# Questions and answers on a minibinder for a MarR-family regulator

## What is the target?

The target is a DNA-binding transcriptional regulator of the MarR family, from Bacteroidota; the sequence shown may be one domain of it. MarR-family proteins typically bind DNA as dimers and switch genes on or off.

Target sequence: MQPSATEDFSELGRELSDATILMHEAIARSAGLTGVDHKYLSLILRQGPLTAGELSNHTGLTTGAVTAMIDRLEAQQLVSREFDKTDRRKVLIVANKAKAKKLFERSNQRLKTEVEKLISTYSKKDVQLIAGYLRASVGIMKAFTNELNNNAK

## Where does the binder sit, and what is it?

The site is built from helices. One part is largely nonpolar, with Leu111, Val115, Ile119, Val127, Ala131, Leu134 and Val138. Around it lie positive side chains: Arg46, Lys112, Lys124, Arg135 and Lys142. A further patch, with Leu16, Ser17, Thr20, His24, His38, Lys39 and Ser42, is more mixed.

The binder is a minibinder of 73 residues: two helices joined by an acidic loop, with a flexible-looking acidic stretch at the front. Its nonpolar side chains face the target's nonpolar ones, and several of its acids pair with the target's positive charges.

Starting design: GDDDDDGGMSFADFMQDMMDELEDLLDALEEALERAEENGGDDDDDDDEIMDLLTQIFFKMNEAMAYMMSMMA

Modelled complex:
């Protein structure tokens, strides 16, 4: 392995990470959300339904801050408070997937068009090479994650 | 630990779910590429499927990267 090739990949990775963060923050602002509200909406979308207590534990926010965040998202109809069918005392925070999809639809569609243009510049042979790289990269990340989890206290 | 009262998913669990989803997409992509090679590369349905899968992979990787960086900042 040449050191210069390794440095080039590291710089490209950093540039991609920076661009990704800035893009996601810009998308959130275009939808009228703070970055923080968008981050936790994303959490509820993937991990929900969740109680306010579970959100507080997950985020490290106080109960009051979680309540304020839920209030802001509910005011935009992006989440709702619902009672658990089996325990009426338990209040669940449920993301409105359809409203969230609609809220980001224009940005996502515009980004999708640009990604499709990029992909169309590659041959099927190029795609096979890219897929191999992605497969190997995911494998490395999963193995390293498992190693770190096994070394946890 | 595994039976904590929080009931929520840790950062590591969230990232594991995203990696599993990426592997599912990569499995589908590799199958689509194999079919396209068997068909001689001239089937529009194969090309559309490959385009769709690569687009989904791009978005999923981007989502995972954004989440990881926000938790590490």

Every structure and every binding outcome here is calculated; none has been measured in a laboratory. Each mutant is compared with the parent, the best design so far, and replaces it only if predicted to be better.

## Leucine 33 to aspartate

Suppose someone swapped in aspartate for leucine 33. Would that be an upgrade for binding? In the parent, Leu33 on the binder's helix 1 lies against the target's Val127 and Gln128.

Prediction: No, a large downgrade, so the parent stays. Asp33 holds no steady contact and the whole pose shifts. Glu23 no longer packs against Val138 and Lys142, and the Met9 backbone loses its hydrogen bond to His58. A new backbone hydrogen bond from Leu26 to Arg135 and a salt bridge from Asp52 to Lys112 do not make up for this. The likely reason is that a charged side chain suits a place beside Val127 poorly.

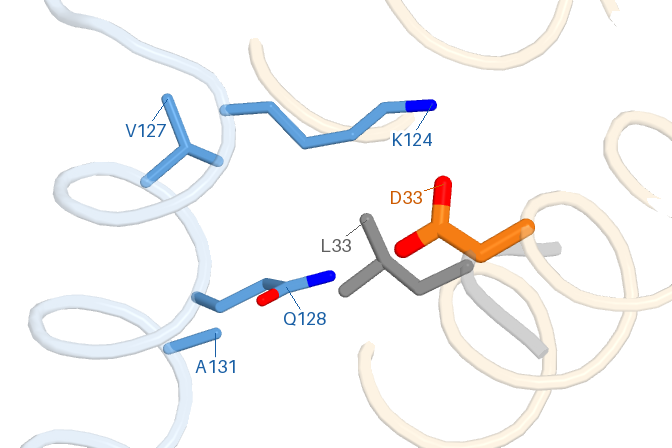
Close-up of leucine 33 to aspartate, with the old side chain gray, the new one orange, and the target's Lys124, Val127, Gln128 and Ala131 blue. In every panel, a dashed line is a polar contact in that particular model; only those that persist from model to model count as bonds in the text.

## Aspartate 20 to glutamate

Would aspartate 20 to glutamate tighten or loosen the grip on the target? Asp20, on helix 1, forms a salt bridge with the target's Lys142.

Prediction: Neither, likely; the parent is kept. Glu20 has the same charge on a longer side chain, yet its steady contact with Lys142 is gone. Elsewhere, Tyr67 now rests on Leu43 and Met71 on His58. Perhaps these gains offset the lost salt bridge, or that bridge contributes little.

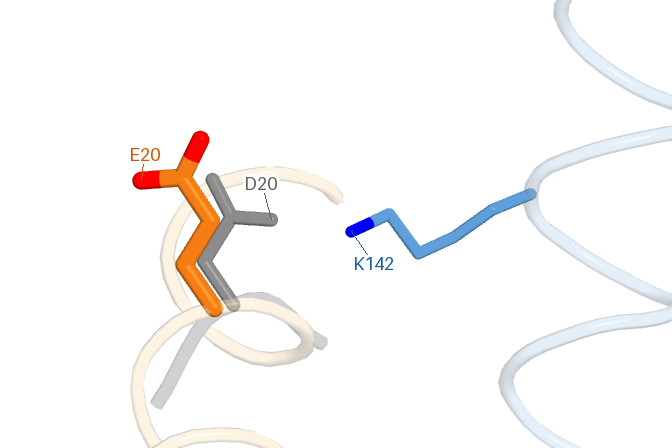
Close-up of aspartate 20 to glutamate beside the target's Lys142.

## Leucine 26 to methionine, with methionine 51 to leucine

Summarise the binding consequence of the variant that pairs leucine 26 to methionine with methionine 51 to leucine. Leu26, on helix 1, packs against Leu134 and Arg135 of the target. Met51, on helix 2, packs against Glu116, Ile119 and Ser120.

Prediction: Strongly reduced binding, and the parent is unchanged. The model finds no placement it can trust for this mutant, so there are no new contacts to read and no explanation to draw from them. Nor can the two mutations be told apart.

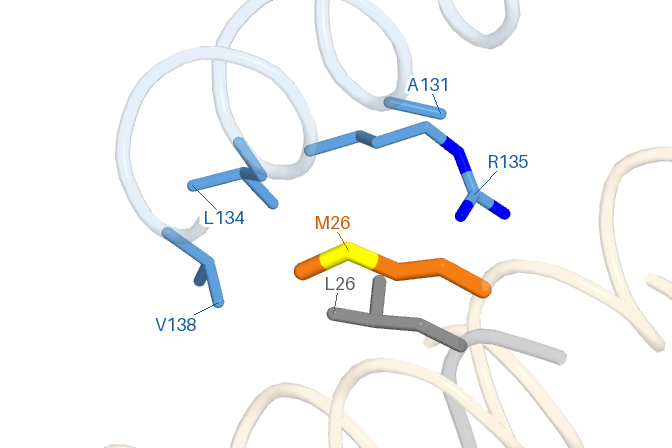
Close-up of leucine 26 to methionine, with the target's Ala131, Leu134, Arg135 and Val138.

## Aspartate 6 to phenylalanine, with alanine 66 to lysine

I'm tempted to drop the mutant carrying aspartate 6 to phenylalanine and alanine 66 to lysine from the panel. Would that mean missing a better binder? Asp6, in the front loop, only grazes the target's Glu54 and Asn57. Ala66, on helix 2, rests on His24.

Prediction: No, it binds about the same, and neither mutation is carried forward. Phe6 settles on Asn57, while Lys66 still touches only His24. The Met9 backbone hydrogen bond to His58 disappears, which may cancel what Phe6 adds. One mutation could also be masking the other.

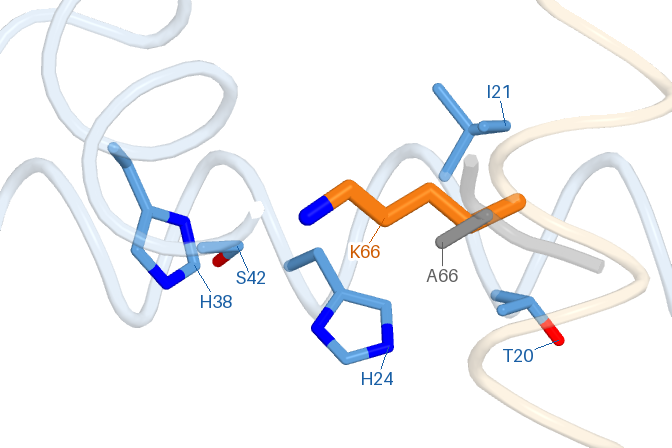
Close-up of alanine 66 to lysine, with the target's Thr20, Ile21, His24, His38 and Ser42.

## Glutamate 37 to aspartate

Can glutamate 37 to aspartate be regarded as beneficial for engagement of the target? Glu37, near the end of helix 1, makes only light contact with Gln128.

Prediction: No, it is inconsequential, and the parent stands. Asp37, with the same charge but a shorter side chain, loses even that touch, while Leu26 now also packs on Ala131. The old contact was slight, so there was probably little to lose.

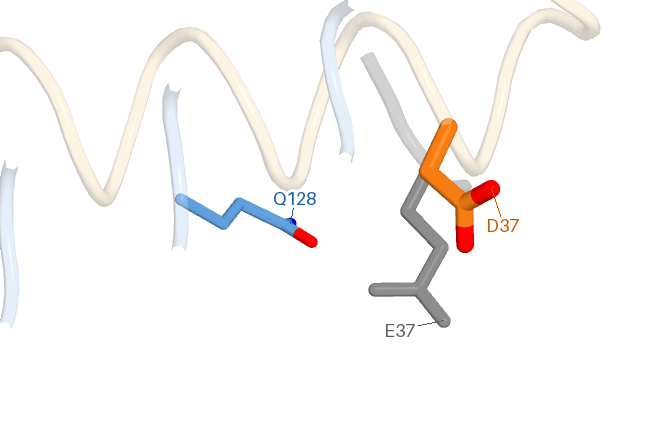
Close-up of glutamate 37 to aspartate beside the target's Gln128.

## Methionine 18 to glutamine

Suppose someone swapped in glutamine for methionine 18. Would that be an upgrade for binding? Met18, on helix 1, packs against the target's Arg46.

Prediction: No, more of a wash; the parent remains. Gln18 has no steady partner. Leu26 gains Ala131, but the Met9 backbone loses its hydrogen bond to His58 and Met65 loses its packing on Thr20. Met18's hold on a charged residue such as Arg46 probably carries little weight.

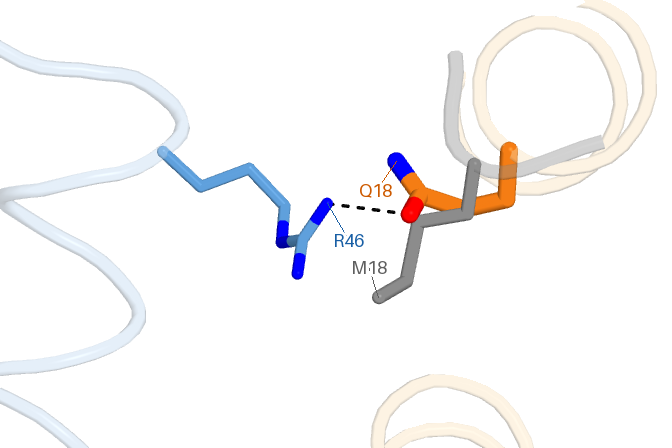
Close-up of methionine 18 to glutamine beside the target's Arg46.

## Methionine 9 to alanine, with phenylalanine 14 to glutamine

Would methionine 9 to alanine together with phenylalanine 14 to glutamine tighten or loosen the grip on the target? Met9, in the loop before helix 1, packs on Gln47, and its backbone hydrogen-bonds to His58. Phe14, on helix 1, packs on Arg46.

Prediction: Neither, likely, so the parent is retained. Ala9 touches nothing steadily, and Gln14 merely brushes Gln47. The partners here are polar or charged, so trimming nonpolar side chains may cost little, though the pair was only tested together.

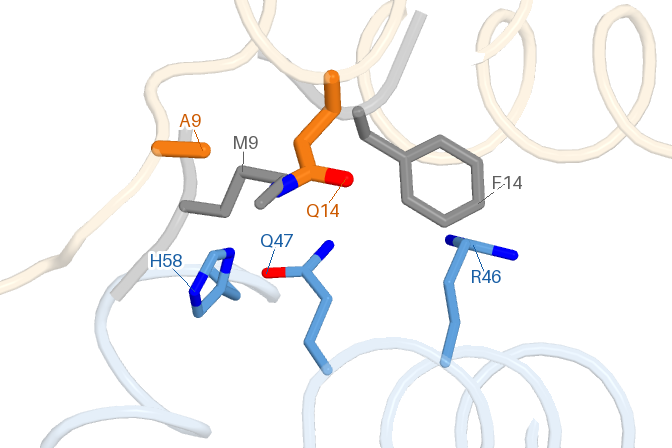
Close-up of methionine 9 to alanine and phenylalanine 14 to glutamine, with the target's Arg46, Gln47 and His58.

## Methionine 19 to tyrosine, with phenylalanine 59 to glutamine

Summarise the binding consequence of the variant joining methionine 19 to tyrosine and phenylalanine 59 to glutamine. Met19, on helix 1, packs on Met141 and Lys142. Phe59, on helix 2, packs on Asn108, Leu111 and Lys112.

Prediction: Reduced binding, by a large margin; the parent holds its place. Tyr19 keeps its old contacts and adds Val138, whereas Gln59 barely meets the three residues Phe59 packed against. A polar side chain facing Leu111 is the likelier culprit, but this mutant alone cannot prove it.

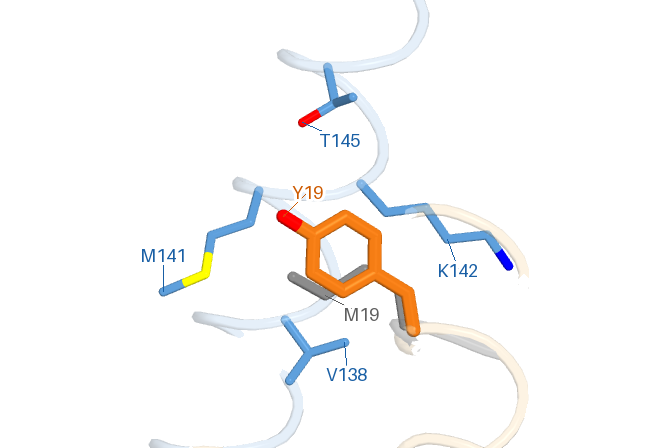
Close-up of methionine 19 to tyrosine, with the target's Val138, Met141, Lys142 and Thr145.

## Methionine 18 to leucine

I'm tempted to drop methionine 18 to leucine from the panel. Would that mean missing a better binder? Here again the residue being replaced packs on the target's Arg46.

Prediction: No, it binds about the same, and Met18 stays in the parent. Leu18 only skims Arg46. Leu26 gains Ala131 and Leu33 gains Lys124, while Asn62 stops packing on Thr20. As with glutamine here, weakening the Arg46 contact changes little, which suggests a tolerant position.

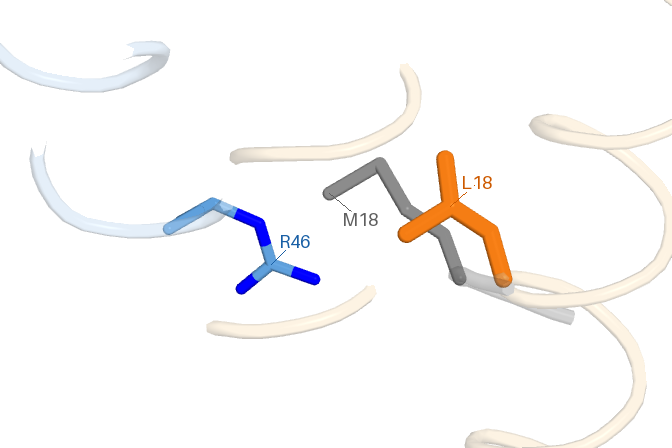
Close-up of methionine 18 to leucine beside the target's Arg46.

## Serine 10 to alanine

Can serine 10 to alanine be regarded as beneficial for engagement of the target? Ser10, in the loop ahead of helix 1, lightly touches His58.

Prediction: No, it is inconsequential; the parent is not replaced. Ala10 sits more firmly against His58, but so small a side chain probably has little surface to offer.

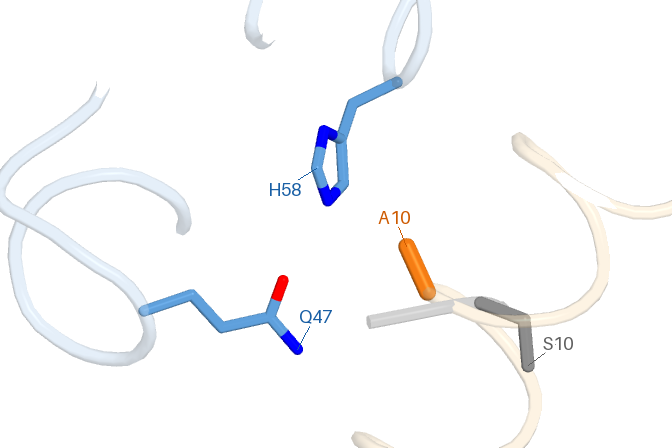
Close-up of serine 10 to alanine, with the target's Gln47 and His58.

## Leucine 26 to methionine, with leucine 54 to glutamine

Suppose someone swapped in methionine for leucine 26 and glutamine for leucine 54. Would that be an upgrade for binding? Leu26 packs on Leu134 and Arg135, and Leu54, on helix 2, packs on Ile119 and Val127.

Prediction: No, a severe downgrade, and the parent survives. Once more the modelled placement is too uncertain to read contacts from. Polar glutamine would be expected to sit badly between Ile119 and Val127, but methionine 26 is also present. It appears in both mutants with an unreliable pose, and has not been tried alone.

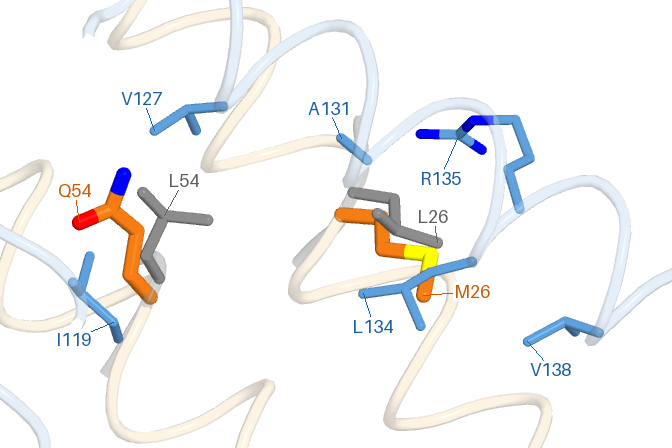
Close-up of leucine 26 to methionine and leucine 54 to glutamine, with the target's Ile119, Val127, Ala131, Leu134, Arg135 and Val138.

## Leucine 29 to valine

Would leucine 29 to valine tighten or loosen the grip on the target? Leu29, on helix 1, lightly touches Val127 and Ala131.

Prediction: Neither, likely; the parent continues. Val29 keeps a light touch on Ala131 only. Gln16 now packs on Lys142, Leu26 on Ala131 and Leu33 on Lys124. One nonpolar side chain replaces another at a lightly used spot, so a small effect is unsurprising.

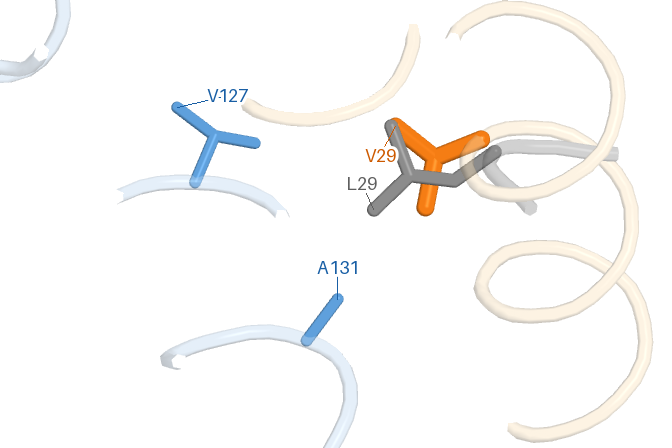
Close-up of leucine 29 to valine, with the target's Val127 and Ala131.

## Phenylalanine 59 to methionine

Summarise the binding consequence of the phenylalanine 59 to methionine variant for the target. Phe59 packs on Asn108, Leu111 and Lys112, and this time it changes alone.

Prediction: Reduced binding, plainly though not drastically, so Phe59 stays. Met59 keeps Asn108 and Leu111 but loses Lys112. Met61 also leaves Leu134, and the Met9 backbone hydrogen bond to His58 goes. A backbone hydrogen bond from Leu26 to Arg135 and packing of Thr55 on Val115 do not compensate. Methionine is nonpolar too, so the missing aromatic ring may be what matters.

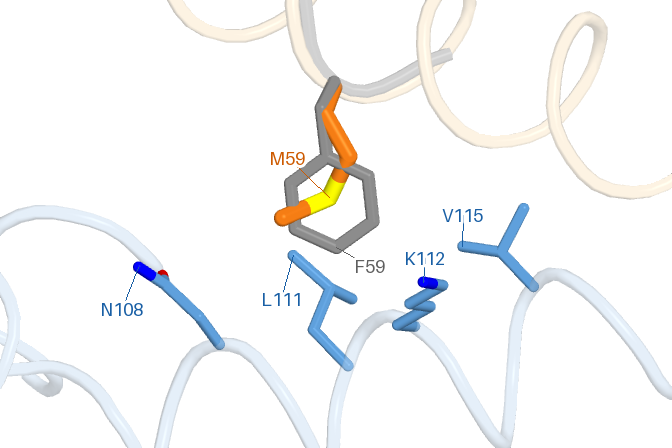
Close-up of phenylalanine 59 to methionine, with the target's Asn108, Leu111, Lys112 and Val115.

## Lysine 60 to arginine

I'm tempted to drop lysine 60 to arginine from the panel. Would that mean missing a better binder? Lys60, on helix 2, sits close to the target's Arg46, positive beside positive.

Prediction: No, it binds about the same, and the parent keeps Lys60. Arg60 is just as positive and just as close to Arg46, so the unfavorable pairing remains. Leu26 picks up Ala131. The unchanged charge probably explains the unchanged result.

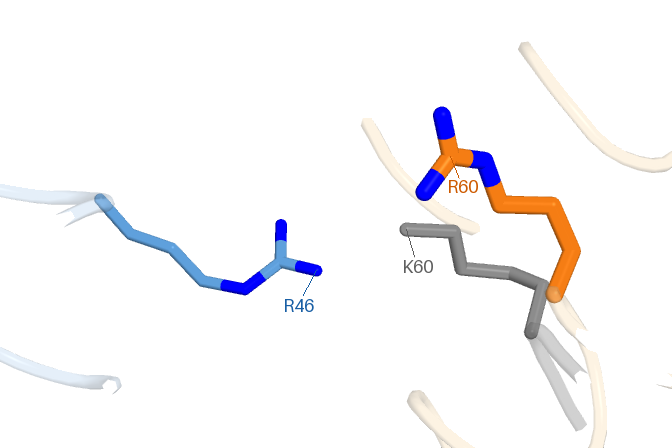
Close-up of lysine 60 to arginine beside the target's Arg46.

## Alanine 66 to tryptophan

Can alanine 66 to tryptophan be regarded as beneficial for engagement of the target? Ala66 still rests on His24 alone.

Prediction: Yes, it is beneficial, and this mutant becomes the new parent. Trp66 packs on His24, His38, Lys39 and Ser42. Next to it, Tyr67 packs on Ser42 and its side chain hydrogen-bonds to that residue's backbone. Leu26 gains Ala131, while Asn62 loses its packing on Thr20. A large aromatic side chain probably covers this patch better than alanine, or than lysine, which reached only His24.

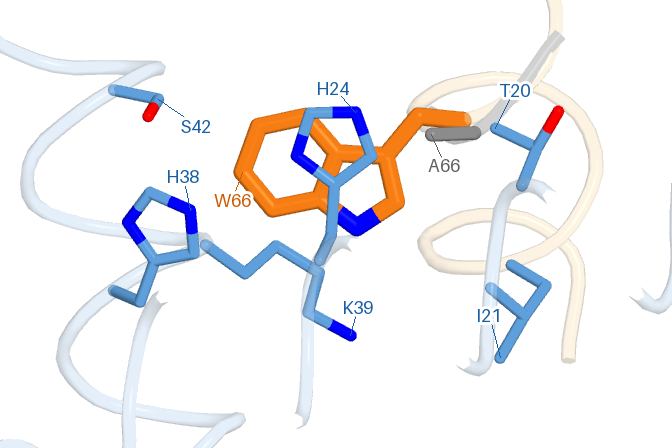
Close-up of alanine 66 to tryptophan, with the target's Thr20, Ile21, His24, His38, Lys39 and Ser42.

## Threonine 55 to valine, with phenylalanine 58 to tryptophan

Suppose someone swapped in valine for threonine 55 and tryptophan for phenylalanine 58, with Trp66 in place. Would that be an upgrade for binding? On helix 2, Thr55 packs on Lys112 and Phe58 on Val115.

Prediction: Yes, an upgrade, and both mutations join Trp66 in the new parent. Val55 still packs on Lys112, while Trp58 packs on Leu111 as well as Val115. Met71 gives up Tyr40. The bigger aromatic side chain may explain the gain, but valine's share cannot be separated.

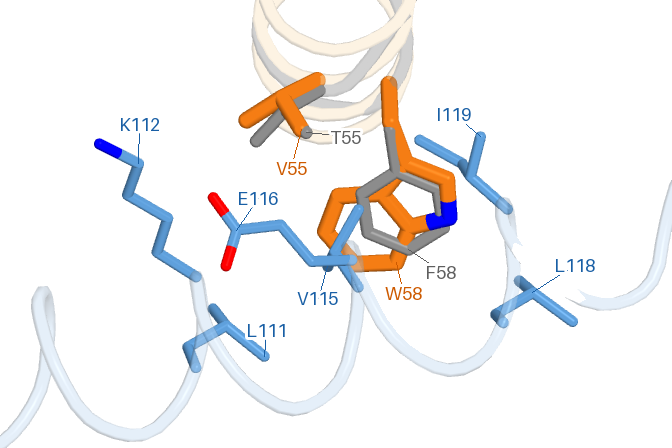
Close-up of threonine 55 to valine and phenylalanine 58 to tryptophan, with the target's Leu111, Lys112, Val115, Glu116, Leu118 and Ile119.

## Alanine 12 to methionine

Would alanine 12 to methionine tighten or loosen the grip on the target? Ala12, at the start of helix 1, has no steady contact with it.

Prediction: Neither, likely, so the parent is unaltered. Met12 just reaches Thr145 and Asn149, and the Tyr67 side chain loses its hydrogen bond to the backbone of Leu43. A faint gain and a distant loss may roughly cancel.

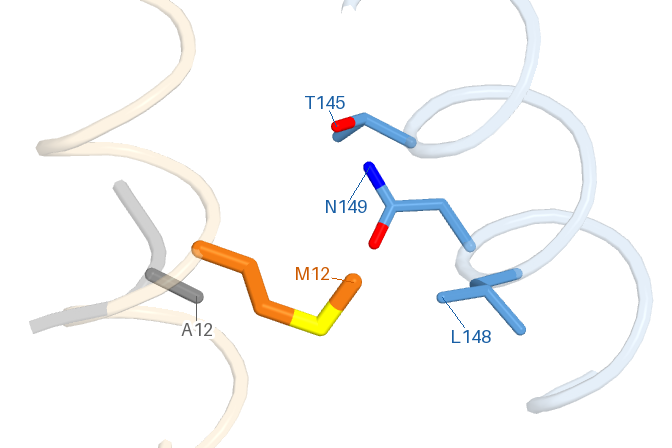
Close-up of alanine 12 to methionine, with the target's Thr145, Leu148 and Asn149.

## Methionine 65 to glutamate, with tyrosine 67 to tryptophan

Summarise the binding consequence of the variant combining methionine 65 to glutamate and tyrosine 67 to tryptophan. On helix 2, Met65 packs on Leu16, Ser17 and Thr20. Tyr67 packs on Ser42, and its side chain hydrogen-bonds to the backbone of Leu43.

Prediction: Unaltered binding; the parent keeps Met65 and Tyr67. Glu65 gives up Leu16 but hydrogen-bonds to Ser17 and still packs on Ser17 and Thr20. Trp67 packs on Lys39, Ser42 and Leu43 without the hydrogen bond. Polar and nonpolar contacts seem to trade evenly, though one mutation could hide the other's effect.

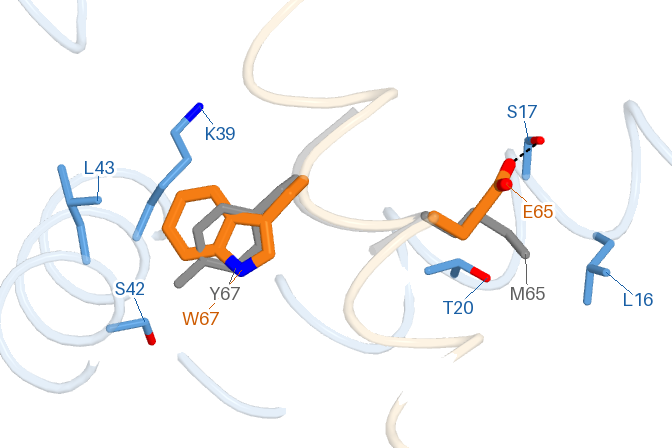
Close-up of methionine 65 to glutamate and tyrosine 67 to tryptophan, with the target's Leu16, Ser17, Thr20, Lys39, Ser42 and Leu43.

## Which design is best overall?

The best is the parent that carries alanine 66 to tryptophan, threonine 55 to valine and phenylalanine 58 to tryptophan. It is predicted to bind far better than the starting design, in a pose the model holds with confidence.

Final design: GDDDDDGGMSFADFMQDMMDELEDLLDALEEALERAEENGGDDDDDDDEIMDLLVQIWFKMNEAMWYMMSMMA

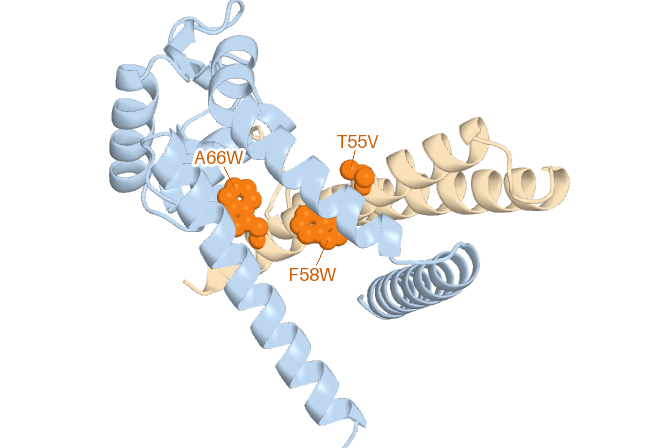
The whole final complex, target pale blue and binder pale orange, with the side chains that differ from the start as orange spheres.

## What does this target want from a binder?

The predictions favor a nonpolar core with large aromatic side chains on helix 2. Position 59 is the clearest case: phenylalanine is favored over methionine, and glutamine came with a much larger loss, though alongside another mutation. Tryptophan at 66 is favored over alanine against His24, His38, Lys39 and Ser42. Tryptophan at 58, facing Leu111 and Val115, looks helpful too, but was tested only with valine 55.

On helix 1, position 33 calls for a nonpolar side chain beside Val127; aspartate there is strongly disfavored. Leucine is the cautious choice at 26 and 54, since the mutants that changed them fared badly, though never one change at a time.

Which positions look forgiving? Positions 10, 12, 18, 29 and 37 accept the changes tried with little predicted effect, as do 9 and 14 when changed together. Position 65 may accept a polar side chain, but that was tested only alongside a change at 67.

What about charge? Acids at 21, 23, 27, 30 and 47 pair with the target's Arg46, Lys142, Arg135 and Lys124. That is sensible chemistry, but none of them was varied, and the one salt bridge that was tested, from Asp20, could be lost without a predicted penalty. Lysine or arginine at 60 leaves like charges close together at Arg46; a neutral or acidic residue there is untested.

What should be avoided, then? Above all, charge against Val127, and probably polar side chains against Leu111.